# Single edits to a minibinder against RuvC

Target, the crossover junction endodeoxyribonuclease RuvC from Candidatus Coproplasma: MIILGIDPGLATMGYGVLEKKTNGDAVAVDYGVVLTPKDESLPVRLAMLEEGLNKVLNKFKPAEVAVEELFFSKNITTGIPVAHARGVILLTCIKFCGRLYEYTPMQIKQALTGYGRADKVQMMHVVTSLLHFSKIPRPDDAADALAVALCHAHTSRFGKLFGIG

Starting design, a 90-residue minibinder: MLEEVFEKMLALLGSDNDDDLERVRAYSKFLKVAVVLLQAAKDEEELNDIEAHYIGRMRRYMPREIAELLIETVEKVVEEVRERRRRRRQ

A model of the two together, with the target as the first chain:
Amino acid sequence: MIILGIDPGLATMGYGVLEKKTNGDAVAVDYGVVLTPKDESLPVRLAMLEEGLNKVLNKFKPAEVAVEELFFSKNITTGIPVAHARGVILLTCIKFCGRLYEYTPMQIKQALTGYGRADKVQMMHVVTSLLHFSKIPRPDDAADALAVALCHAHTSRFGKLFGIG
Amino acid sequence: MLEEVFEKMLALLGSDNDDDLERVRAYSKFLKVAVVLLQAAKDEEELNDIEAHYIGRMRRYMPREIAELLIETVEKVVEEVRERRRRRRQ
Repeated sequence: MIILGIDPGLATMGYGVLEKKTNGDAVAVDYGVVLTPKDESLPVRLAMLEEGLNKVLNKFKPAEVAVEELFFSKNITTGIPVAHARGVILLTCIKFCGRLYEYTPMQIKQALTGYGRADKVQMMHVVTSLLHFSKIPRPDDAADALAVALCHAHTSRFGKLFGIG
Repeated sequence: MLEEVFEKMLALLGSDNDDDLERVRAYSKFLKVAVVLLQAAKDEEELNDIEAHYIGRMRRYMPREIAELLIETVEKVVEEVRERRRRRRQ
């Protein structure tokens, strides 16, 4: 089963593609980013984002899509462009695939580590280890998207041992 | 080391049915994540916190013999991390 994970963003949208095997293992198929130039207007950037995302969807034809949910703690100004991008991402994905899921940053952390105090670097080491990479995947947005996909893939009957749903 | 622990867990369950294999795979993933976080711990305080966290979960959610095996493995990894840090400071 092919799972697409998405780290929403206007300038950079991260994507990670996993294959979930029948034995419950997840294998990385691909990862990358969709970029939009900062000097283009918002509507043009959203159109470019939709186009780039459609290319990813058509290439990998995921059975399920997982998207990181917005979490605003202190930076509302930086969150508004991500909210616009996220709206386009959700619309594009639901039109392609009716199996769309959302996860908060805390849900992703808990699903991967079961240790709520894990930081970004520790999270990336876990992603690298679980997917058998020799180095932390780059760019950061692609690695974040792989984490979203892994979070979704870890819904097994024993996944609760990591302290998560 | 993780492959050896995997085989020992399977032997302790004394069964080759699909449910036991699925459990052992889940326990192995849990141990793998614990080892990664222990190896990436920033200092002694964090190392101890991660150790206590995972040992507690092993005791709470796993059969006694499995928990004892995994706890022994975690304690071995913690000591290896401490040894590596001592060598780097020298």

The site on the target comprised helical stretches around Thr113, Val126 and Phe162, together with loop residues including Tyr115, Arg117, Arg157 and Phe158. The binder met it mainly through its second and third helices.

All structures and effects on binding described here were computed, and none was measured. Each mutant carried one binder edit, made on the best design so far and compared with it.

## 1. Lysine 29 to arginine

Changing lysine 29 to arginine yielded a predicted binder equivalent to the starting design. Lys29, in the second helix, formed a salt bridge with target Asp25, hydrogen-bonded to the Gly24 backbone and lay against Phe162. Arginine kept the Asp25 and Phe162 contacts and exchanged the hydrogen bond for packing against Leu130, apparently an even trade. The edit was not kept.

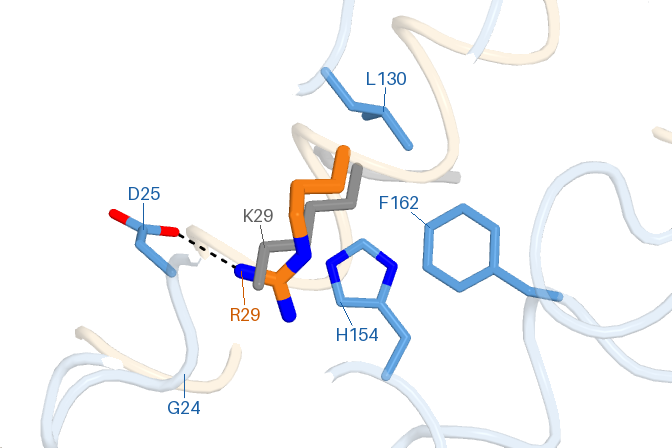
Lysine 29 (gray) to arginine (orange), with target Gly24, Asp25, Leu130, His154 and Phe162 in blue. The close-ups each come from a single predicted structure, whose polar contacts are dashed; only those that persist from model to model count as bonds in the text.

## 2. Valine 36 to tyrosine

There was reason to expect that valine 36 to tyrosine would make binding much weaker. Val36, in the second helix, sat against target His125 and Val126, whereas the mutant could not be placed reliably on the target. A space suited to valine probably could not hold a large aromatic ring. Valine was retained.

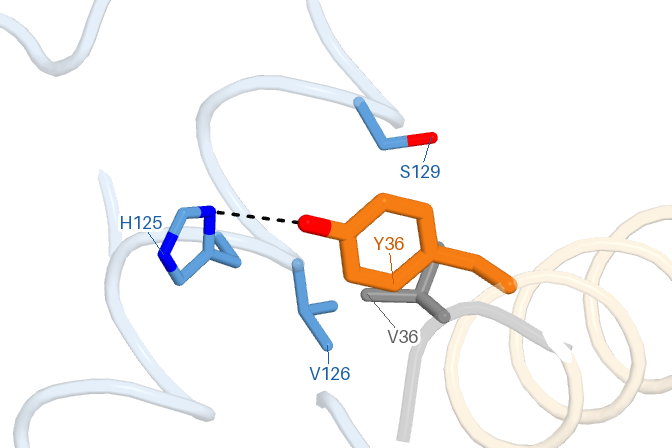
Valine 36 to tyrosine, with target His125, Val126 and Ser129.

## 3. Glutamate 22 to isoleucine

With glutamate 22 to isoleucine, the binder was predicted to grip the target about the same. Glu22, in the second helix, lay along target Arg157 and paired with its charge. Isoleucine gave up that salt bridge and leaned on target Phe158 instead, which suggested that the charge pair was dispensable. The edit was set aside.

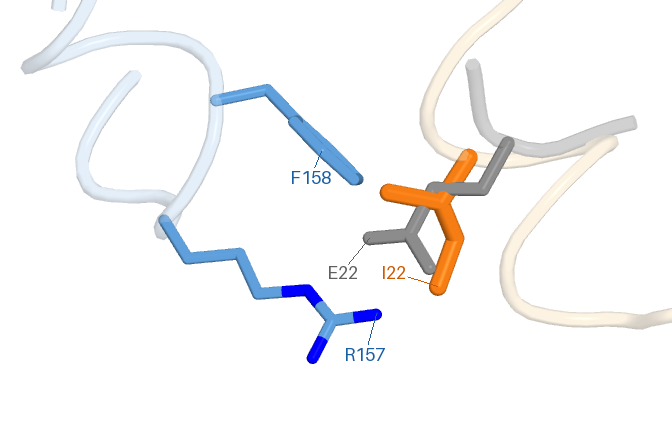
Glutamate 22 to isoleucine, with target Arg157 and Phe158.

## 4. Leucine 37 to asparagine

Leucine 37 to asparagine yielded a looser predicted binder. From the second helix, Leu37 nestled among target Tyr115, Gln122 and Val126. The mutant's binding position was uncertain, but a shorter, polar amide would plausibly fill this largely nonpolar space poorly and be costly to bury. Leucine stayed.

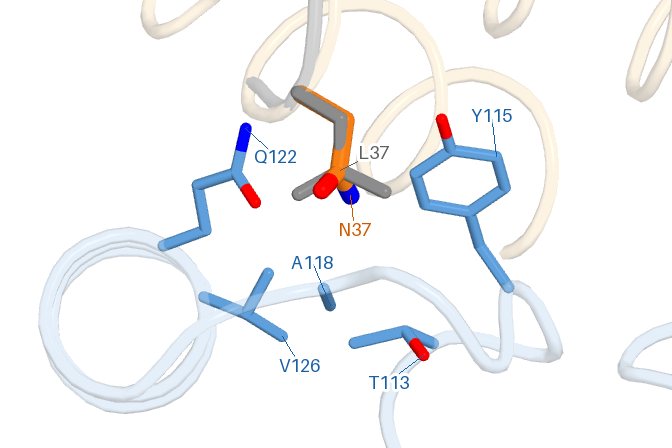
Leucine 37 to asparagine, overlaid on the earlier design's pose, with target Tyr115, Gln122 and Val126.

## 5. Arginine 23 to tyrosine

Arginine 23 to tyrosine was expected to make binding neither stronger nor weaker. Arg23, in the second helix, rested on target Phe158 but placed its positive charge near target Arg157. Tyrosine only grazed Arg157, while binder Arg25 gained contact with target Asn23. Any relief of repulsion may have been offset by losing the Phe158 contact, and the edit was dropped.

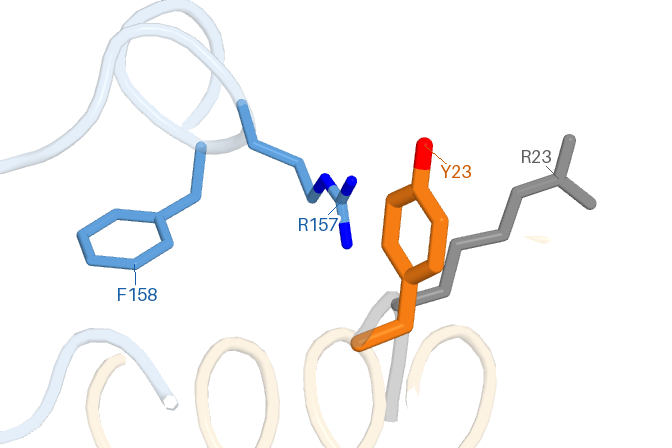
Arginine 23 to tyrosine, with target Arg157 and Phe158.

## 6. Glutamate 22 to aspartate

With glutamate 22 to aspartate, the modelled grip was about the same. The shorter acid no longer formed a salt bridge with target Arg157 and merely brushed that residue, Asn23 and Phe158. As with isoleucine, losing the bridge carried no evident cost. Glutamate remained.

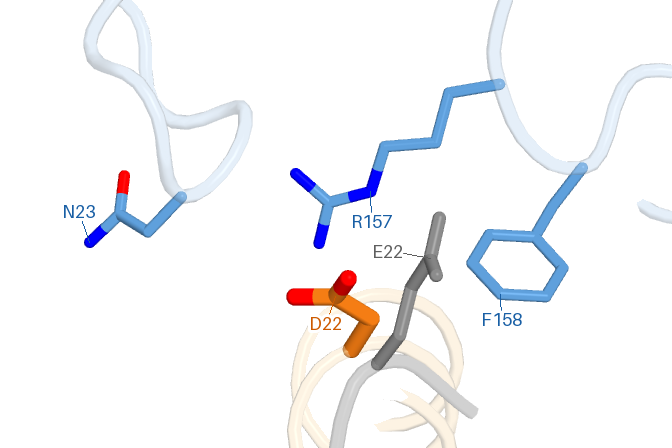
Glutamate 22 to aspartate, with target Asn23, Arg157 and Phe158.

## 7. Phenylalanine 30 to valine

Applied to this binder, phenylalanine 30 to valine yielded looser predicted binding. The Phe30 ring projected from the second helix onto target Leu161 and Phe162. No dependable pose emerged for the mutant. Valine is also hydrophobic, so the likely shortcoming was its lack of reach and surface area across this patch. Phenylalanine was retained.

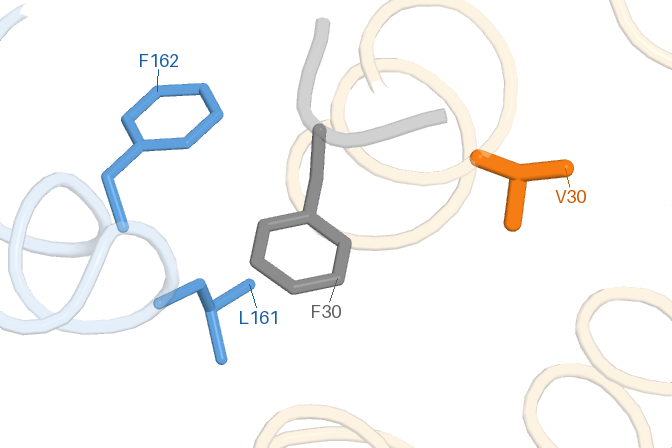
Phenylalanine 30 to valine, overlaid on the earlier design's pose, with target Leu161 and Phe162.

## 8. Glutamate 22 to proline

There was reason to expect that glutamate 22 to proline would leave binding essentially unchanged. Proline lost the salt bridge to target Arg157 and made only glancing contact with Phe158. It often disrupts helices, but may have been tolerated because this position lay near the start of one. The edit was not adopted.

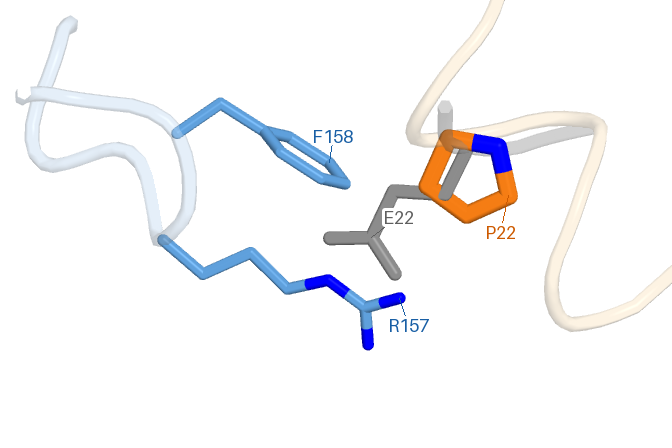
Glutamate 22 to proline, with target Arg157 and Phe158.

## 9. Aspartate 49 to glutamate

With aspartate 49 to glutamate, the binder was computed to hold the target about as well. Asp49, in the third helix, lay against target Tyr115, hydrogen-bonded to it and formed a salt bridge with Arg117. Glutamate preserved these interactions and added packing against Arg117, so either acid seemed able to span the gap. Aspartate stayed.

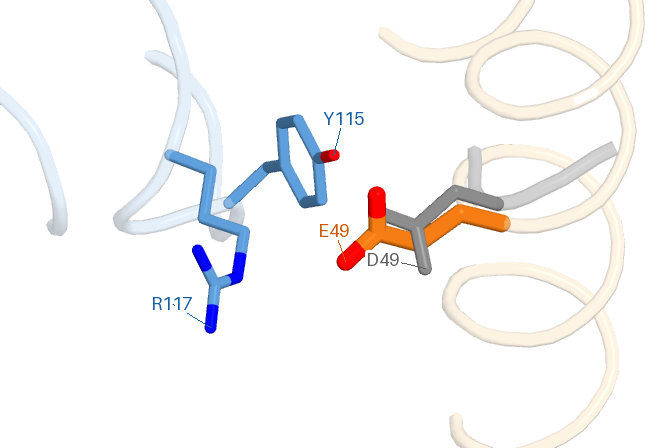
Aspartate 49 to glutamate, with target Tyr115 and Arg117.

## 10. Alanine 26 to glutamate

Alanine 26 to glutamate yielded a tighter predicted binder. Both side chains met target Phe158 from the second helix, and elsewhere binder Lys32 lost its hydrogen bond to target His132. These contacts did not explain the gain, although a longer side chain might cover more of the ring, and a negative charge might suit the vicinity of target Arg157. This mutant became the best design so far.

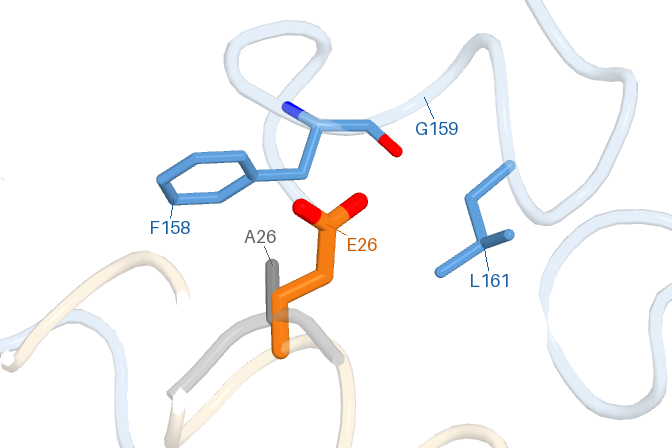
Alanine 26 to glutamate, with target Phe158, Gly159 and Leu161.

## 11. Lysine 29 to arginine, alongside Glu26

There was reason to expect that lysine 29 to arginine would make binding stronger. In the Glu26 design, Lys29 lay against target Leu130, His154 and Phe162, and arginine met the same residues. Its broad, flat guanidinium group may have fitted them more closely. The same edit had been neutral in mutant 1, where lysine faced target Asp25, so the benefit appeared to depend on context. Arg29 was carried forward with Glu26.

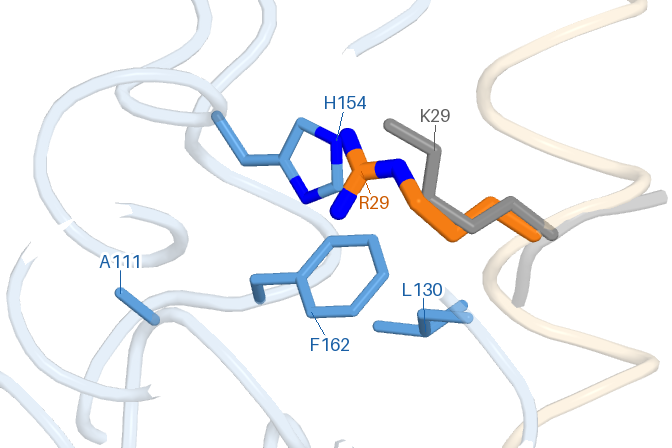
Lysine 29 to arginine, with target Ala111, Leu130, His154 and Phe162.

## 12. Alanine 40 to tyrosine

With alanine 40 to tyrosine, the binder was predicted to grip the target better. Ala40, at the end of the second helix, scarcely reached target His125. Tyrosine laid its ring against that histidine, and its backbone hydrogen-bonded to target Gln122, as did binder Glu46. These gains apparently outweighed the loss of contacts from binder Leu37 to target Val126 and from binder Arg57 to the target Gly163 backbone. Tyr40 joined Glu26 and Arg29 in the best design so far.

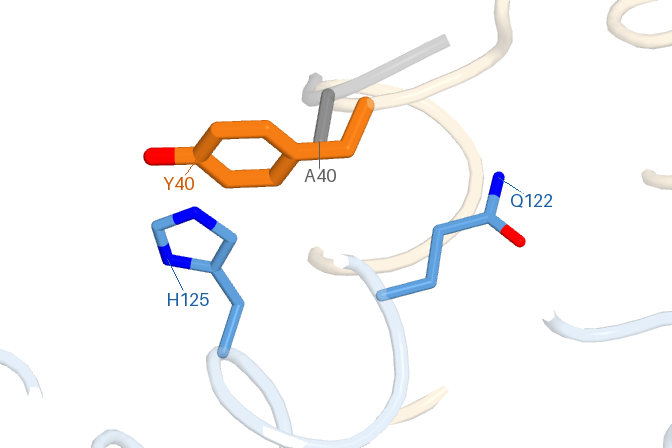
Alanine 40 to tyrosine, with target Gln122 and His125.

## 13. Arginine 23 to alanine

Arginine 23 to alanine yielded a predicted binder equivalent to the best design so far. Alanine still touched target Phe158, and binder Tyr27 now reached that ring too. Together with the earlier tyrosine mutant, this suggested that neither the length nor the charge of Arg23 mattered much. The edit was not kept.

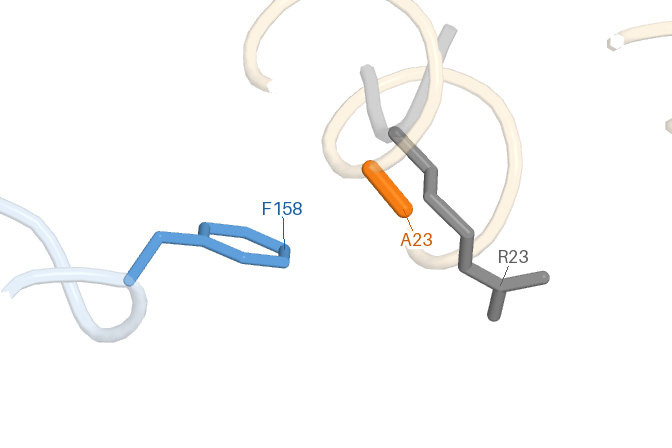
Arginine 23 to alanine, with target Phe158.

## 14. Aspartate 16 to methionine

Aspartate 16 to methionine was expected to make binding much weaker. Neither side chain made steady contact with the target from this loop, yet the interface shifted. Binder Glu26, Arg29 and Arg57 lost contact with target Phe158, Phe162 and the Lys160 backbone, respectively. Meanwhile, binder Phe30 and Leu37 reached target Thr113, and Leu37 regained Val126. The effect was presumably indirect, perhaps because aspartate helped organize the loop leading into the second helix. Aspartate was retained.

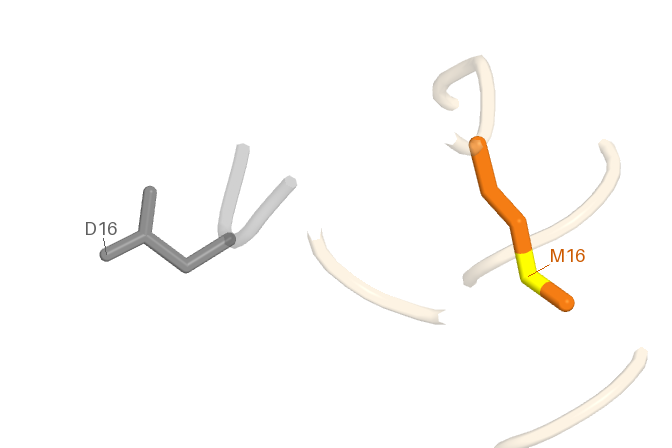
Aspartate 16 to methionine, with the earlier binder overlaid on the new pose and no target residue near enough to draw.

## 15. Tyrosine 54 to phenylalanine

With tyrosine 54 to phenylalanine, the predicted grip was about the same. Tyr54, in the third helix, lay against target Tyr115 and hydrogen-bonded to the Thr113 backbone. Phenylalanine kept the ring contact without the bond, and binder Leu37 again touched target Val126. The hydroxyl therefore seemed dispensable. The edit was set aside.

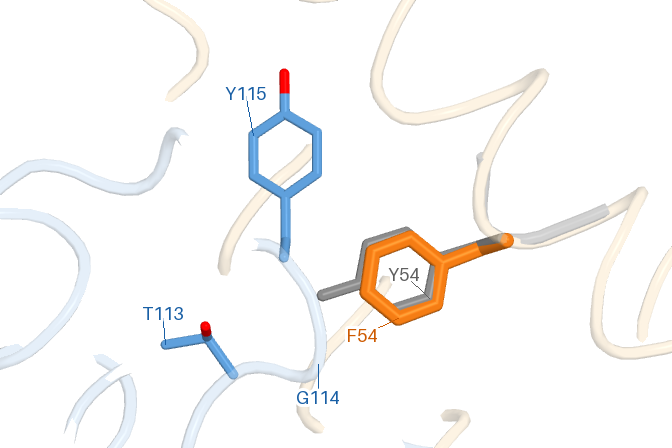
Tyrosine 54 to phenylalanine, with target Thr113, Gly114 and Tyr115.

## 16. Valine 33 to threonine

Valine 33 to threonine yielded a much looser predicted binder. Val33, in the middle of the second helix, fitted among target Thr113, Val126 and Leu130. Threonine lost the Leu130 contact, and a new one between binder Leu37 and target Ala118 did not compensate. Because valine and threonine are nearly the same shape, the likely cause was a hydroxyl replacing a methyl in a hydrophobic pocket. Valine stayed.

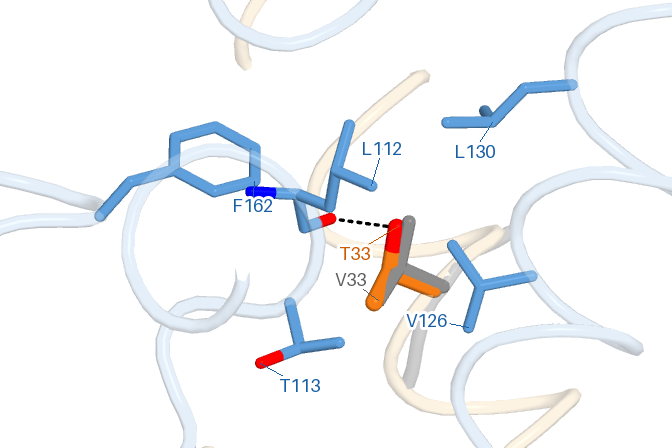
Valine 33 to threonine, with target Thr113, Val126, Leu130 and Phe162.

## 17. Tyrosine 40 to phenylalanine

There was reason to expect that tyrosine 40 to phenylalanine would make binding neither stronger nor weaker. Phenylalanine preserved both the packing against target His125 and the hydrogen bond from its own backbone to Gln122. The earlier gain thus seemed to come from the ring, with little help from the hydroxyl. Tyrosine remained.

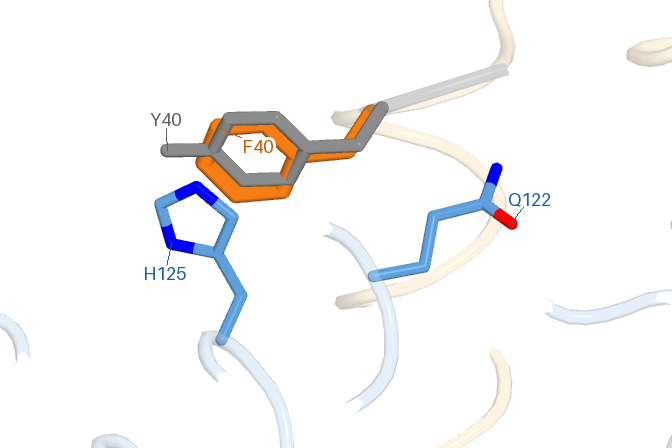
Tyrosine 40 to phenylalanine, with target Gln122 and His125.

## 18. Tyrosine 40 to lysine

With tyrosine 40 to lysine, the binder was predicted to grip the target far worse. The ring that had covered target His125 was gone, and the mutant could not be positioned with confidence. Flexible lysine offered no comparable flat face, and its positive charge may also have been unwelcome near target His125 and Arg117. The edit was discarded.

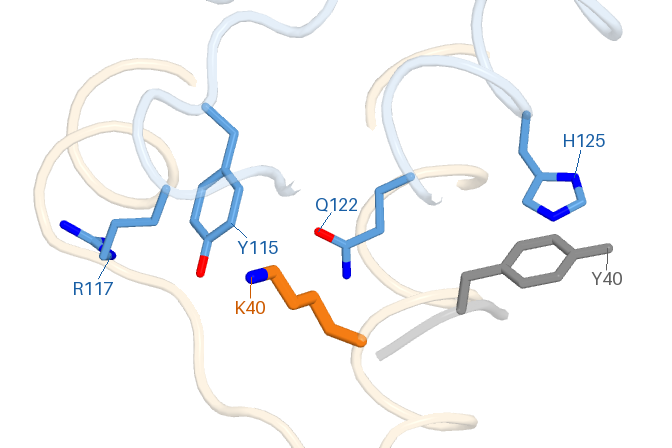
Tyrosine 40 to lysine, overlaid on the earlier design's pose, with target Tyr115, Arg117, Gln122 and His125.

## The final design and what the target favored

The best design overall was mutant 12, which combined alanine 26 to glutamate, lysine 29 to arginine and alanine 40 to tyrosine. It was predicted to bind far better than the starting design, with a confidently modelled interface in which Arg29 also hydrogen-bonded to target His154.

Final sequence: MLEEVFEKMLALLGSDNDDDLERVREYSRFLKVAVVLLQYAKDEEELNDIEAHYIGRMRRYMPREIAELLIETVEKVVEEVRERRRRRRQ

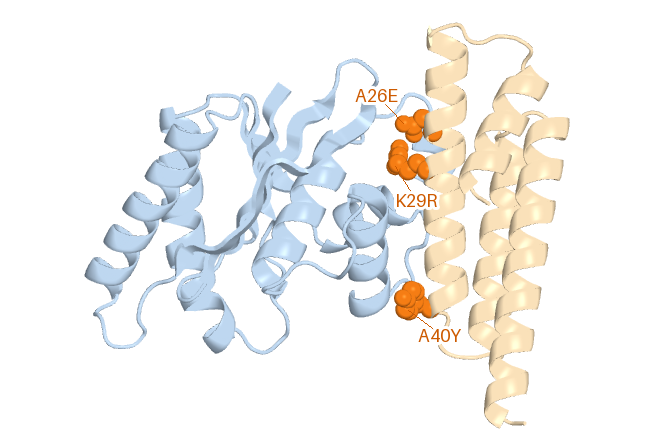
The whole final complex, with the target pale blue, the binder pale orange and the changed side chains Glu26, Arg29 and Tyr40 as orange spheres.

The predictions favored a closely fitted hydrophobic face on the binder's second helix. This meant a large ring at position 30 against target Leu161 and Phe162, valine at 33 against Val126 and Leu130, a compact side chain at 36 beside His125, and leucine at 37 against Tyr115. Around this core, they favored either tyrosine or phenylalanine at binder position 40 over target His125, glutamate at 26 beside Phe158 and, with Glu26 present, arginine at 29 near His154.

In the third helix, either acid served at position 49, facing target Arg117, and either ring served at 54, against target Tyr115. Binder positions 22 and 23 tolerated every replacement tried. The predictions argued against shrinking Phe30, putting polar groups at 33 or 37, crowding position 36 with a large ring, placing lysine at 40, or exchanging Asp16 for methionine, even though that loop residue lay outside the interface.